The target is the ferrous iron-sensing transcriptional regulator FeoC from Sodalis.

Target sequence: MQLRDALELMGQADARALSLRLRLPQAMAAAMLERLEMMGQAERMTGDDTTAGACRACSRSARCRLPCYRLRSPAA

Starting nanobody (VHH), numbered sequentially along the chain: EVQLLESGGGEVQPGGSLRLSCAASGFTVRDYHMSWYRQAPGKQREWVSVILTGGFIDYAESVKGRFTISRDNAKNTLYLQMSSLRAEDTAVYYCAKWVFDAGDLTAYWGQGTLVTVKP

Here is the predicted structure of the unmutated complex.
């Protein structure tokens, strides 16, 4: 399964959510999301946009603050 | 051309220690995310430890404080130092190289080395 396909299906995700879905170490999922952002294929979402999808509790938790990403593509 | 050769497995008593080695050829270990996975009989393969290209290291919760991943760039070899071994650590251990290309993540696996912790 491609990382991009998983992110597309989830809409938005942090590394924890992708790690669980893809059965990868969370640190590896985080590194792959950063890579997609550098390649221009994903974008980091601001705090205003992180209230839904697989980014919920973690992005606002004092114990967990993970960047949330979505695919960078035009609205269809 | 790409090869990952695990060694160092064997039988050990509970509480004992082993060091696994993964000799790599056809690529430079430092340049790729590398990991150890394990698979017990009848179970799914699960990740144990990872070392990223930048040197960041992480462990599955079940092995934190007992296992240490490292690499020796001169020998192009990945290691897993295991200590305080328990019966539930019995599994075939695999070394993996991870390649990210065009939005796809691919694993290259070694043949595995068996670790048995005697009851």

All structures and binding outcomes here come from computation, and none has been measured.

Design 1. The starting nanobody is the initial working design, and it has no reliable placement on FeoC from which to read contacts. What happens when F100Y adds a hydroxyl to an aromatic ring in its CDR3?

Result: The design ranks worse, so F100 stays. The tyrosine variant cannot be placed reliably either, which leaves no contacts to explain the drop.

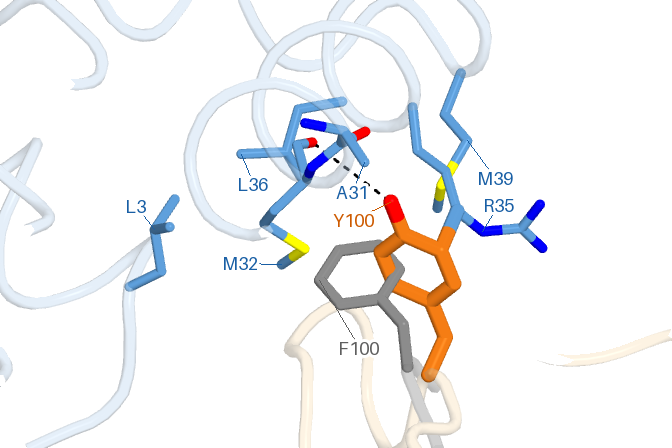
Close-up of F100Y, with the old side chain in gray, the new one in orange and target residues, including L3, M32 and R35, in blue. Only one of the repeated predictions is pictured each time, with dashes for its possible hydrogen bonds; only those that persist from model to model count as bonds in the text.

Design 2. D104H exchanges an acidic CDR3 residue, whose partners are unknown, for a mostly neutral imidazole. How does this compare with the start?

Result: The two rank about the same, and the mutation is not kept. The binding mode remains uncertain, so the tie says little about what this position prefers.

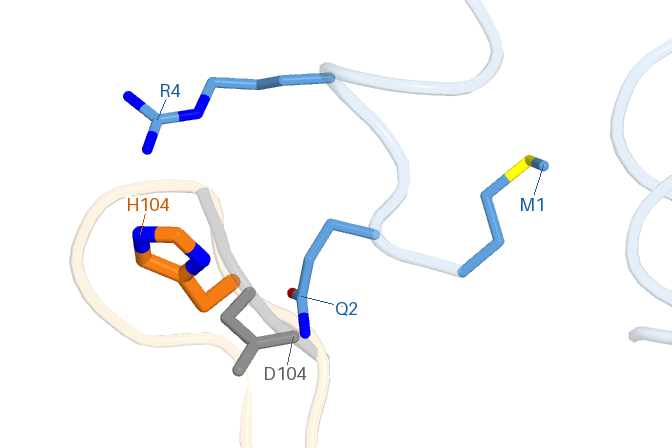
D104H is shown with target residues M1, Q2 and R4.

Design 3. In CDR2, D58 likewise has no contacts that can be assigned. What is the effect of D58M, which trades a short carboxylate for a flexible nonpolar chain?

Result: The mutation is predicted to diminish binding, and D58 remains. Without a dependable model of either complex, the cause is unclear.

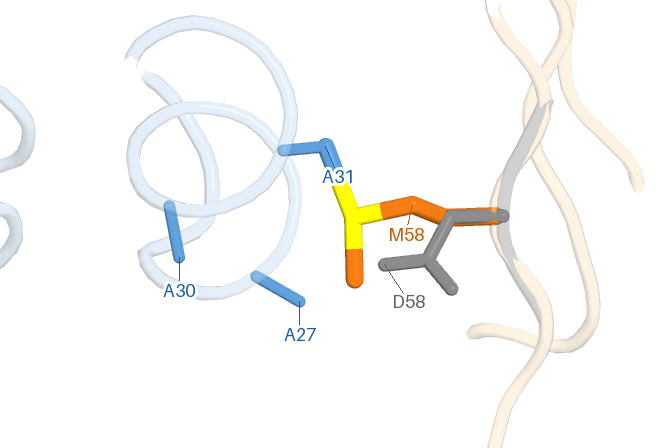
D58M is shown with target residues A27, A30 and A31, the old binder laid onto the new pose.

Design 4. H33R replaces a compact ring in CDR1, with no established partner, by a long, positively charged side chain. How does the design fare?

Result: It ranks worse than the start, which remains the working design. The nanobody's position is still unresolved, so no particular interaction can be blamed.

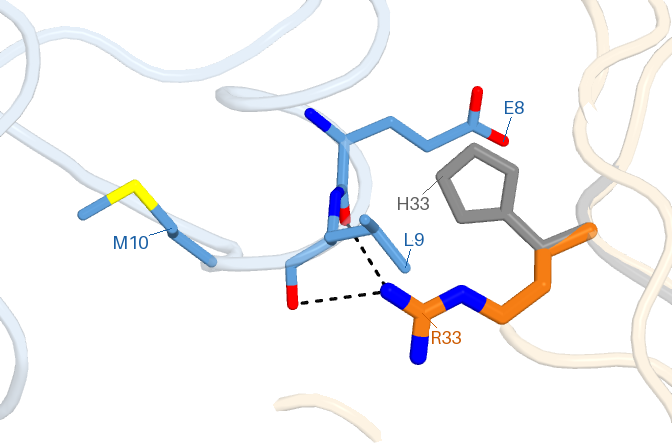
H33R is shown with target residues E8, L9 and M10, the old binder superimposed on the new pose.

Design 5. F56N swaps a large hydrophobic ring in CDR2, also without assignable contacts, for a small polar amide. Which way does the ranking move?

Result: The design ranks better and becomes the working design. The nanobody now has a pose from which contacts can be read, yet N56 makes no consistent contact with the target. The benefit may be indirect: perhaps the phenylalanine interfered with a favorable loop shape or approach.

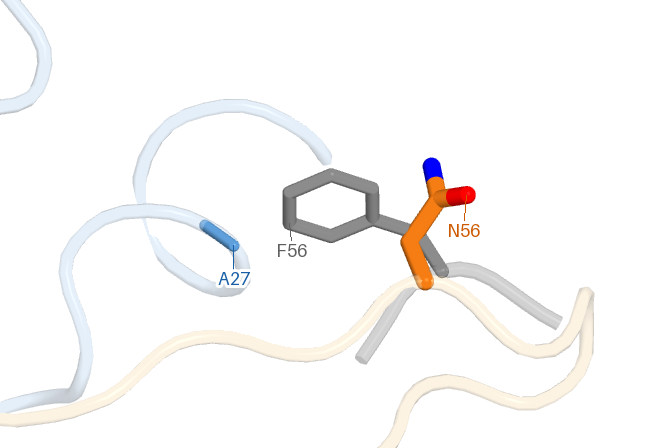
F56N is shown with target residue A27.

Design 6. With N56 in place, the binder's F100 lies against target helix residues M32 and R35. What does F100Y do in this setting?

Result: It ranks far worse and is discarded, and the complex is no longer modelled with confidence. A plain phenyl ring probably suits methionine and the nonpolar stem of arginine, whereas an added hydroxyl may lack room or a hydrogen-bond partner. Tyrosine loses both with and without N56.

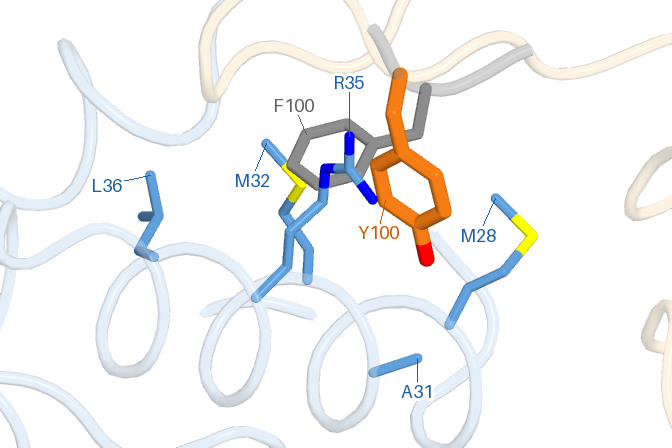
F100Y appears beside target residues M28, A31, M32, R35 and L36.

Design 7. The binder's D58 rests on target A27 and forms a hydrogen bond to its backbone. How does D58S, which is polar but shorter and uncharged, compare?

Result: Serine is predicted to diminish binding, so aspartate stays. The pose becomes uncertain. A likely reason is that the shorter side chain cannot reproduce the carboxylate's bond to the target backbone.

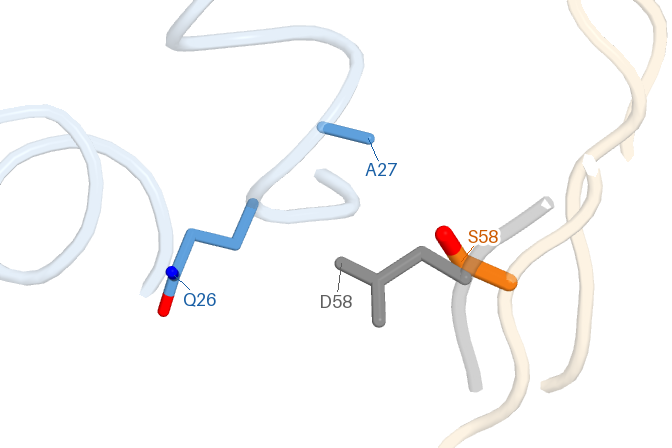
D58S appears beside target residues Q26 and A27.

Design 8. D58Y puts a large aromatic side chain in place of the same aspartate that bonds to target A27. What does the model make of it?

Result: The design ranks far worse and is set aside. No trustworthy pose emerges. Tyrosine may both forfeit the hydrogen bond and crowd the target helix, which would fit a larger penalty than that of serine.

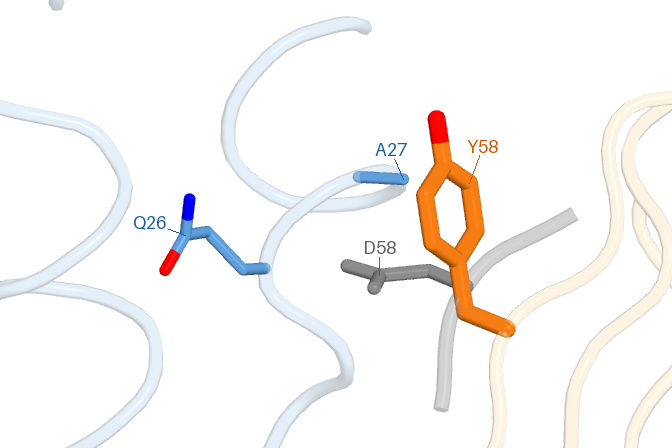
Close-up of D58Y with target residues Q26 and A27.

Design 9. In CDR3, L105 nestles against target L24 and M32. What follows from L105D, which keeps a branched shape but introduces a negative charge?

Result: Predicted binding is greatly diminished, and L105 is retained. The variant has no well-defined placement. A carboxylate is costly to remove from water, and leucine and methionine probably offer it nothing in return.

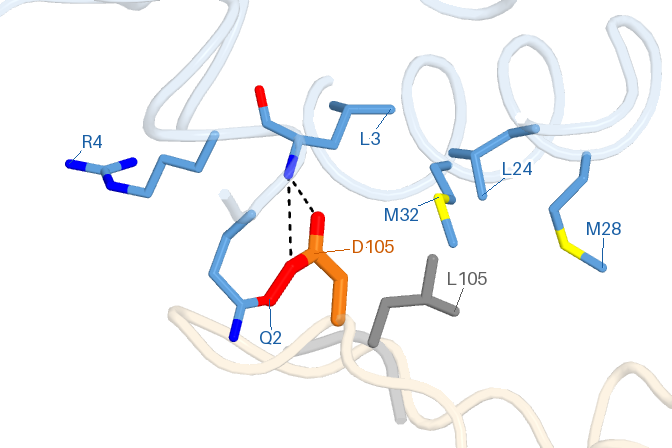
Close-up of L105D with target residues including L3, L24, M28 and M32.

Design 10. W98, also in CDR3, touches target L24 and M28. How does the smaller aromatic ring of W98F perform there?

Result: The mutation is predicted to boost binding and joins F56N in the working design. F98 touches the same L24 and M28, so the contacts alone do not explain the gain. A compact, entirely nonpolar ring may simply fit this patch more comfortably.

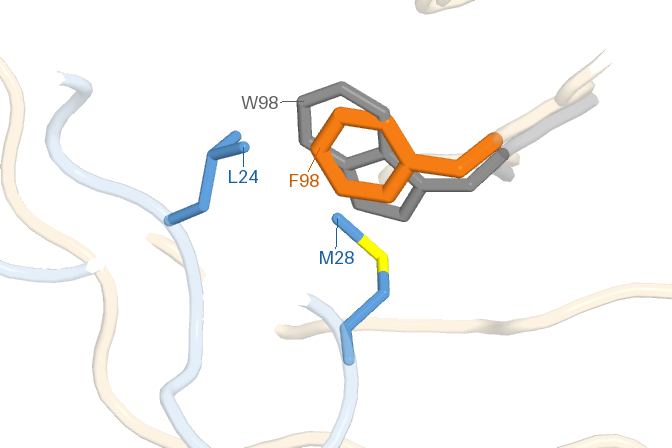
W98F is drawn with target residues L24 and M28.

Design 11. F98N replaces the phenyl ring on target L24 and M28 with a still smaller, polar side chain. Where does this design rank?

Result: It ranks far worse, and the working design keeps F98. Confidence in the pose is lost. Taken together, the variants at position 98 suggest that smaller size helps only while enough hydrophobic surface remains to cover the target's leucine and methionine.

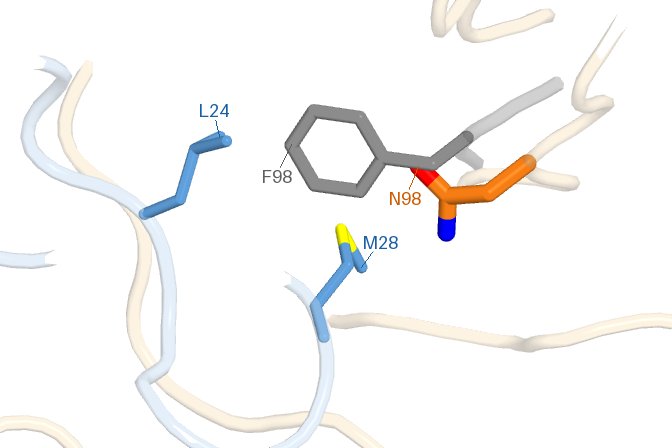
F98N is drawn with target residues L24 and M28.

Design 12. The CDR2 residue L52 sits against target A27 and M28. What happens when L52F makes it aromatic and larger?

Result: A sharp drop in predicted binding leaves L52 in place. The model cannot settle on an arrangement for the variant. Both residues are hydrophobic, so shape is the likelier cause: a rigid ring may not fit where leucine lies close to the helix.

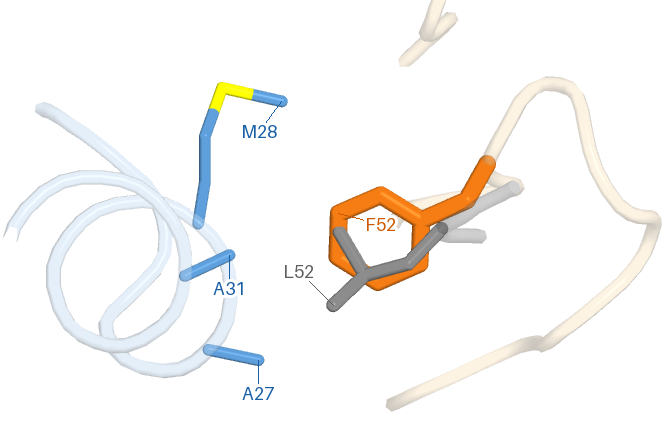
Target residues A27, M28 and A31 are shown with L52F.

Design 13. S35 in the binder's CDR1 only grazes target P25. What is the effect of extending it to an amide with S35N?

Result: The design ranks far worse and is not carried forward. Its binding mode is uncertain, and serine's faint contact hardly accounts for so large a loss. Asparagine might crowd neighboring binder side chains that form the binding surface.

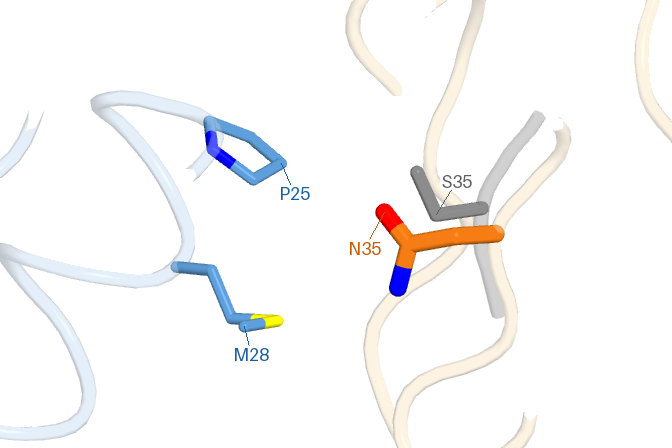
Target residues P25 and M28 are shown with S35N.

Design 14. In the working design, D104 of CDR3 leans on target Q2. What happens when D104G removes its side chain?

Result: The ranking is essentially unchanged, and the working design keeps D104. Glycine only brushes Q2, while the backbone of the binder's L105 gains a hydrogen bond to that residue. These effects may offset each other, and the earlier tie with histidine also fits a tolerant position.

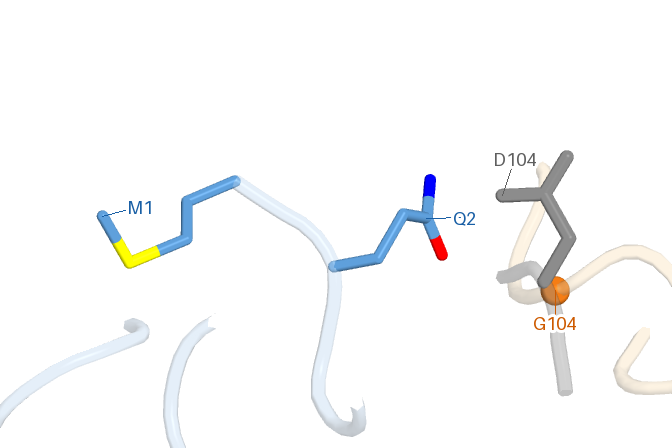
D104G appears with target residues M1 and Q2.

Design 15. D58G removes the CDR2 side chain that touches target A27 and bonds to its backbone. How does glycine fare here?

Result: It ranks worse, so D58 is kept. G58 has no persistent contact with the target. Methionine, serine, tyrosine and glycine all fall short of aspartate, which suggests that the reach and hydrogen bonding of its carboxylate are what matter.

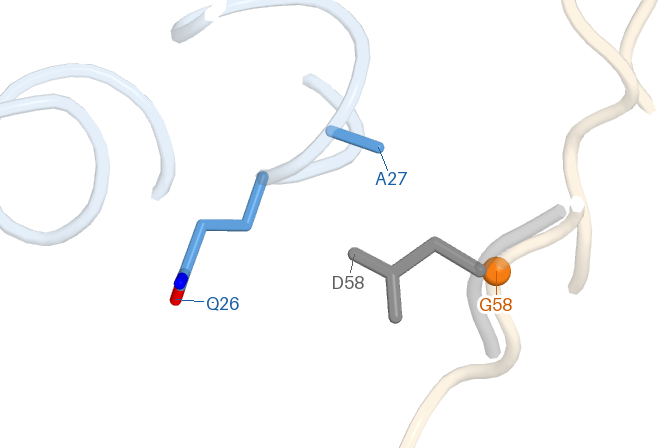
D58G appears with target residues Q26 and A27.

Design 16. H33 in CDR1 now contacts target M28. What does H33W do by enlarging the imidazole to an indole?

Result: It is predicted to boost binding greatly and enters the working design alongside F56N and W98F. W33 keeps the contact with target M28 and also reaches A31, M32 and R35. The broad ring spans successive turns of the helix, probably burying nonpolar surface that histidine leaves uncovered.

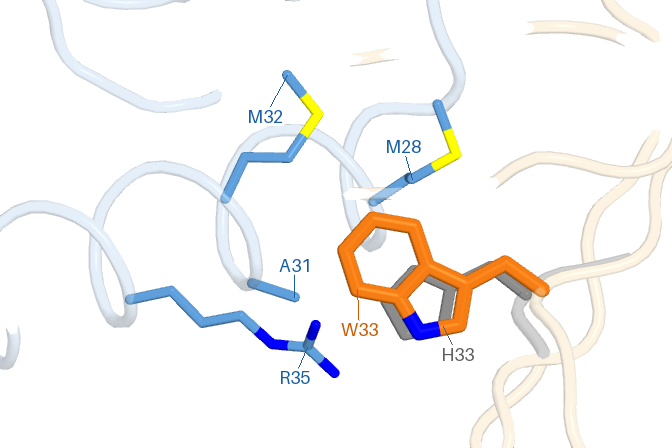
Close-up of H33W with target residues M28, A31, M32 and R35.

Design 17. W33 covers target M28, A31, M32 and the positively charged R35. How does W33D, with its small acidic side chain, compare?

Result: The design ranks far worse, and W33 stays. D33 touches only M28 and forms no salt bridge with R35. Elsewhere, binder D104 gains contact with target Q2, but binder Y37 loses target P25 and binder L105 loses target M28. Broad aromatic coverage seems more useful here than charge, which also fits arginine's poor showing in the starting design.

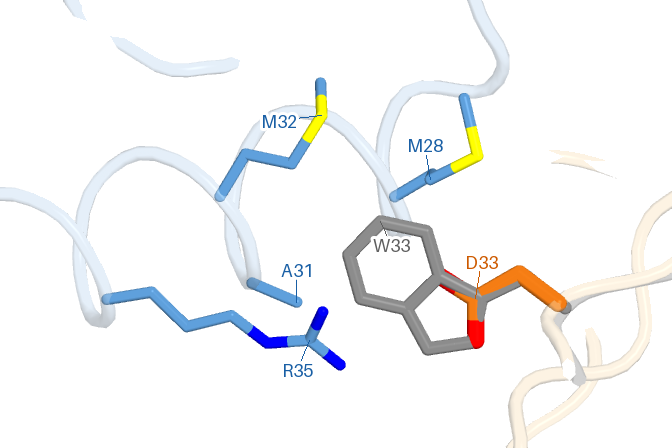
Close-up of W33D with target residues M28, A31, M32 and R35.

Design 18. V50 in CDR2 presses against target P25. What comes of V50T, which replaces a methyl group with a hydroxyl and keeps nearly the same shape?

Result: The mutation is predicted to diminish binding sharply, so V50 remains. T50 still touches P25, but the framework residue Y37 no longer does, and the binder's W47 loses both its packing against target L24 and its hydrogen bond to that residue's backbone. A polar group in this nonpolar cluster appears to unsettle its neighbors.

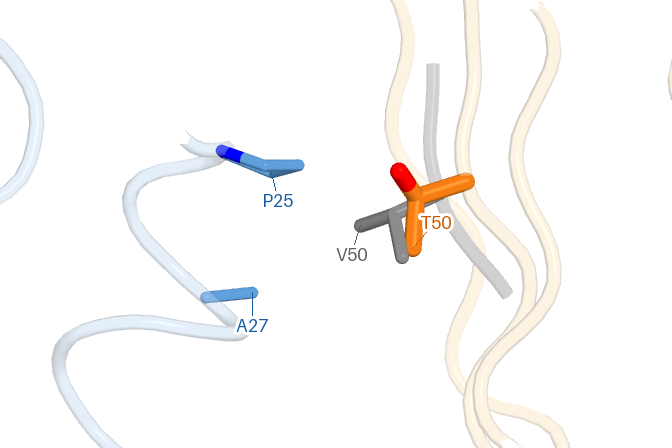
V50T is shown with target residues P25 and A27.

The best design overall is design 16, which carries H33W, F56N and W98F. It ranks far better than the start, and its interface is predicted with confidence.

Final sequence: EVQLLESGGGEVQPGGSLRLSCAASGFTVRDYWMSWYRQAPGKQREWVSVILTGGNIDYAESVKGRFTISRDNAKNTLYLQMSSLRAEDTAVYYCAKFVFDAGDLTAYWGQGTLVTVKP

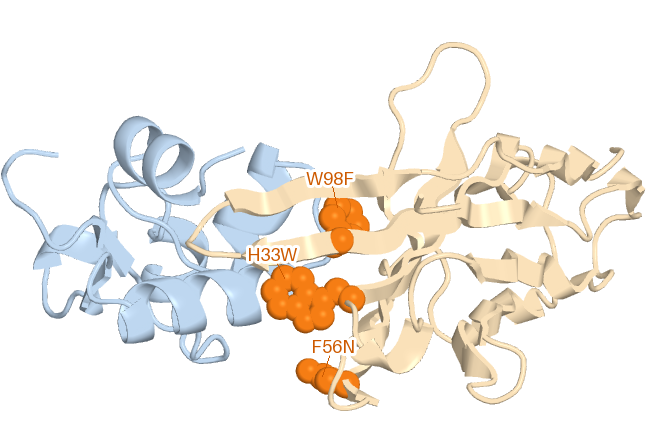
The whole final complex, with the target in pale blue, the binder in pale orange and the side chains that differ from the start as orange spheres.

Against FeoC, the predictions favor a closely fitted hydrophobic surface over target loop residues L24 and P25 and the helix face running from A27 to R35. On the binder, that means tryptophan at 33 to span the helix, phenylalanine at 98 on target L24 and M28, and phenylalanine at 100 on target L3, M32 and R35. Aliphatic side chains complete the surface: valine at 50 on target P25, leucine at 52 on target A27 and M28, and leucine at 105 among target M1, L24, M28 and M32.

Around this core, the modelled hydrogen bonds go mostly to the target's backbone. Aspartate at binder position 58, which bonds to target A27, is favored over every replacement tried. In the framework, Y37 and W47 bond to the backbone of target R23 and L24 respectively, and Q44 bonds to R23, although no mutation tests these positions. In CDR3, G103 pairs with the backbone of target L3, D104 and L105 bond to that of target M1, and the backbone of F100 bonds to target R35.

Position 104 appears tolerant, and at 56 asparagine is preferred to phenylalanine despite making no lasting contact. The predictions disfavor polar or charged replacements at binder positions 33, 50, 98 and 105, an added hydroxyl at 100, and extra bulk at 35 or 52.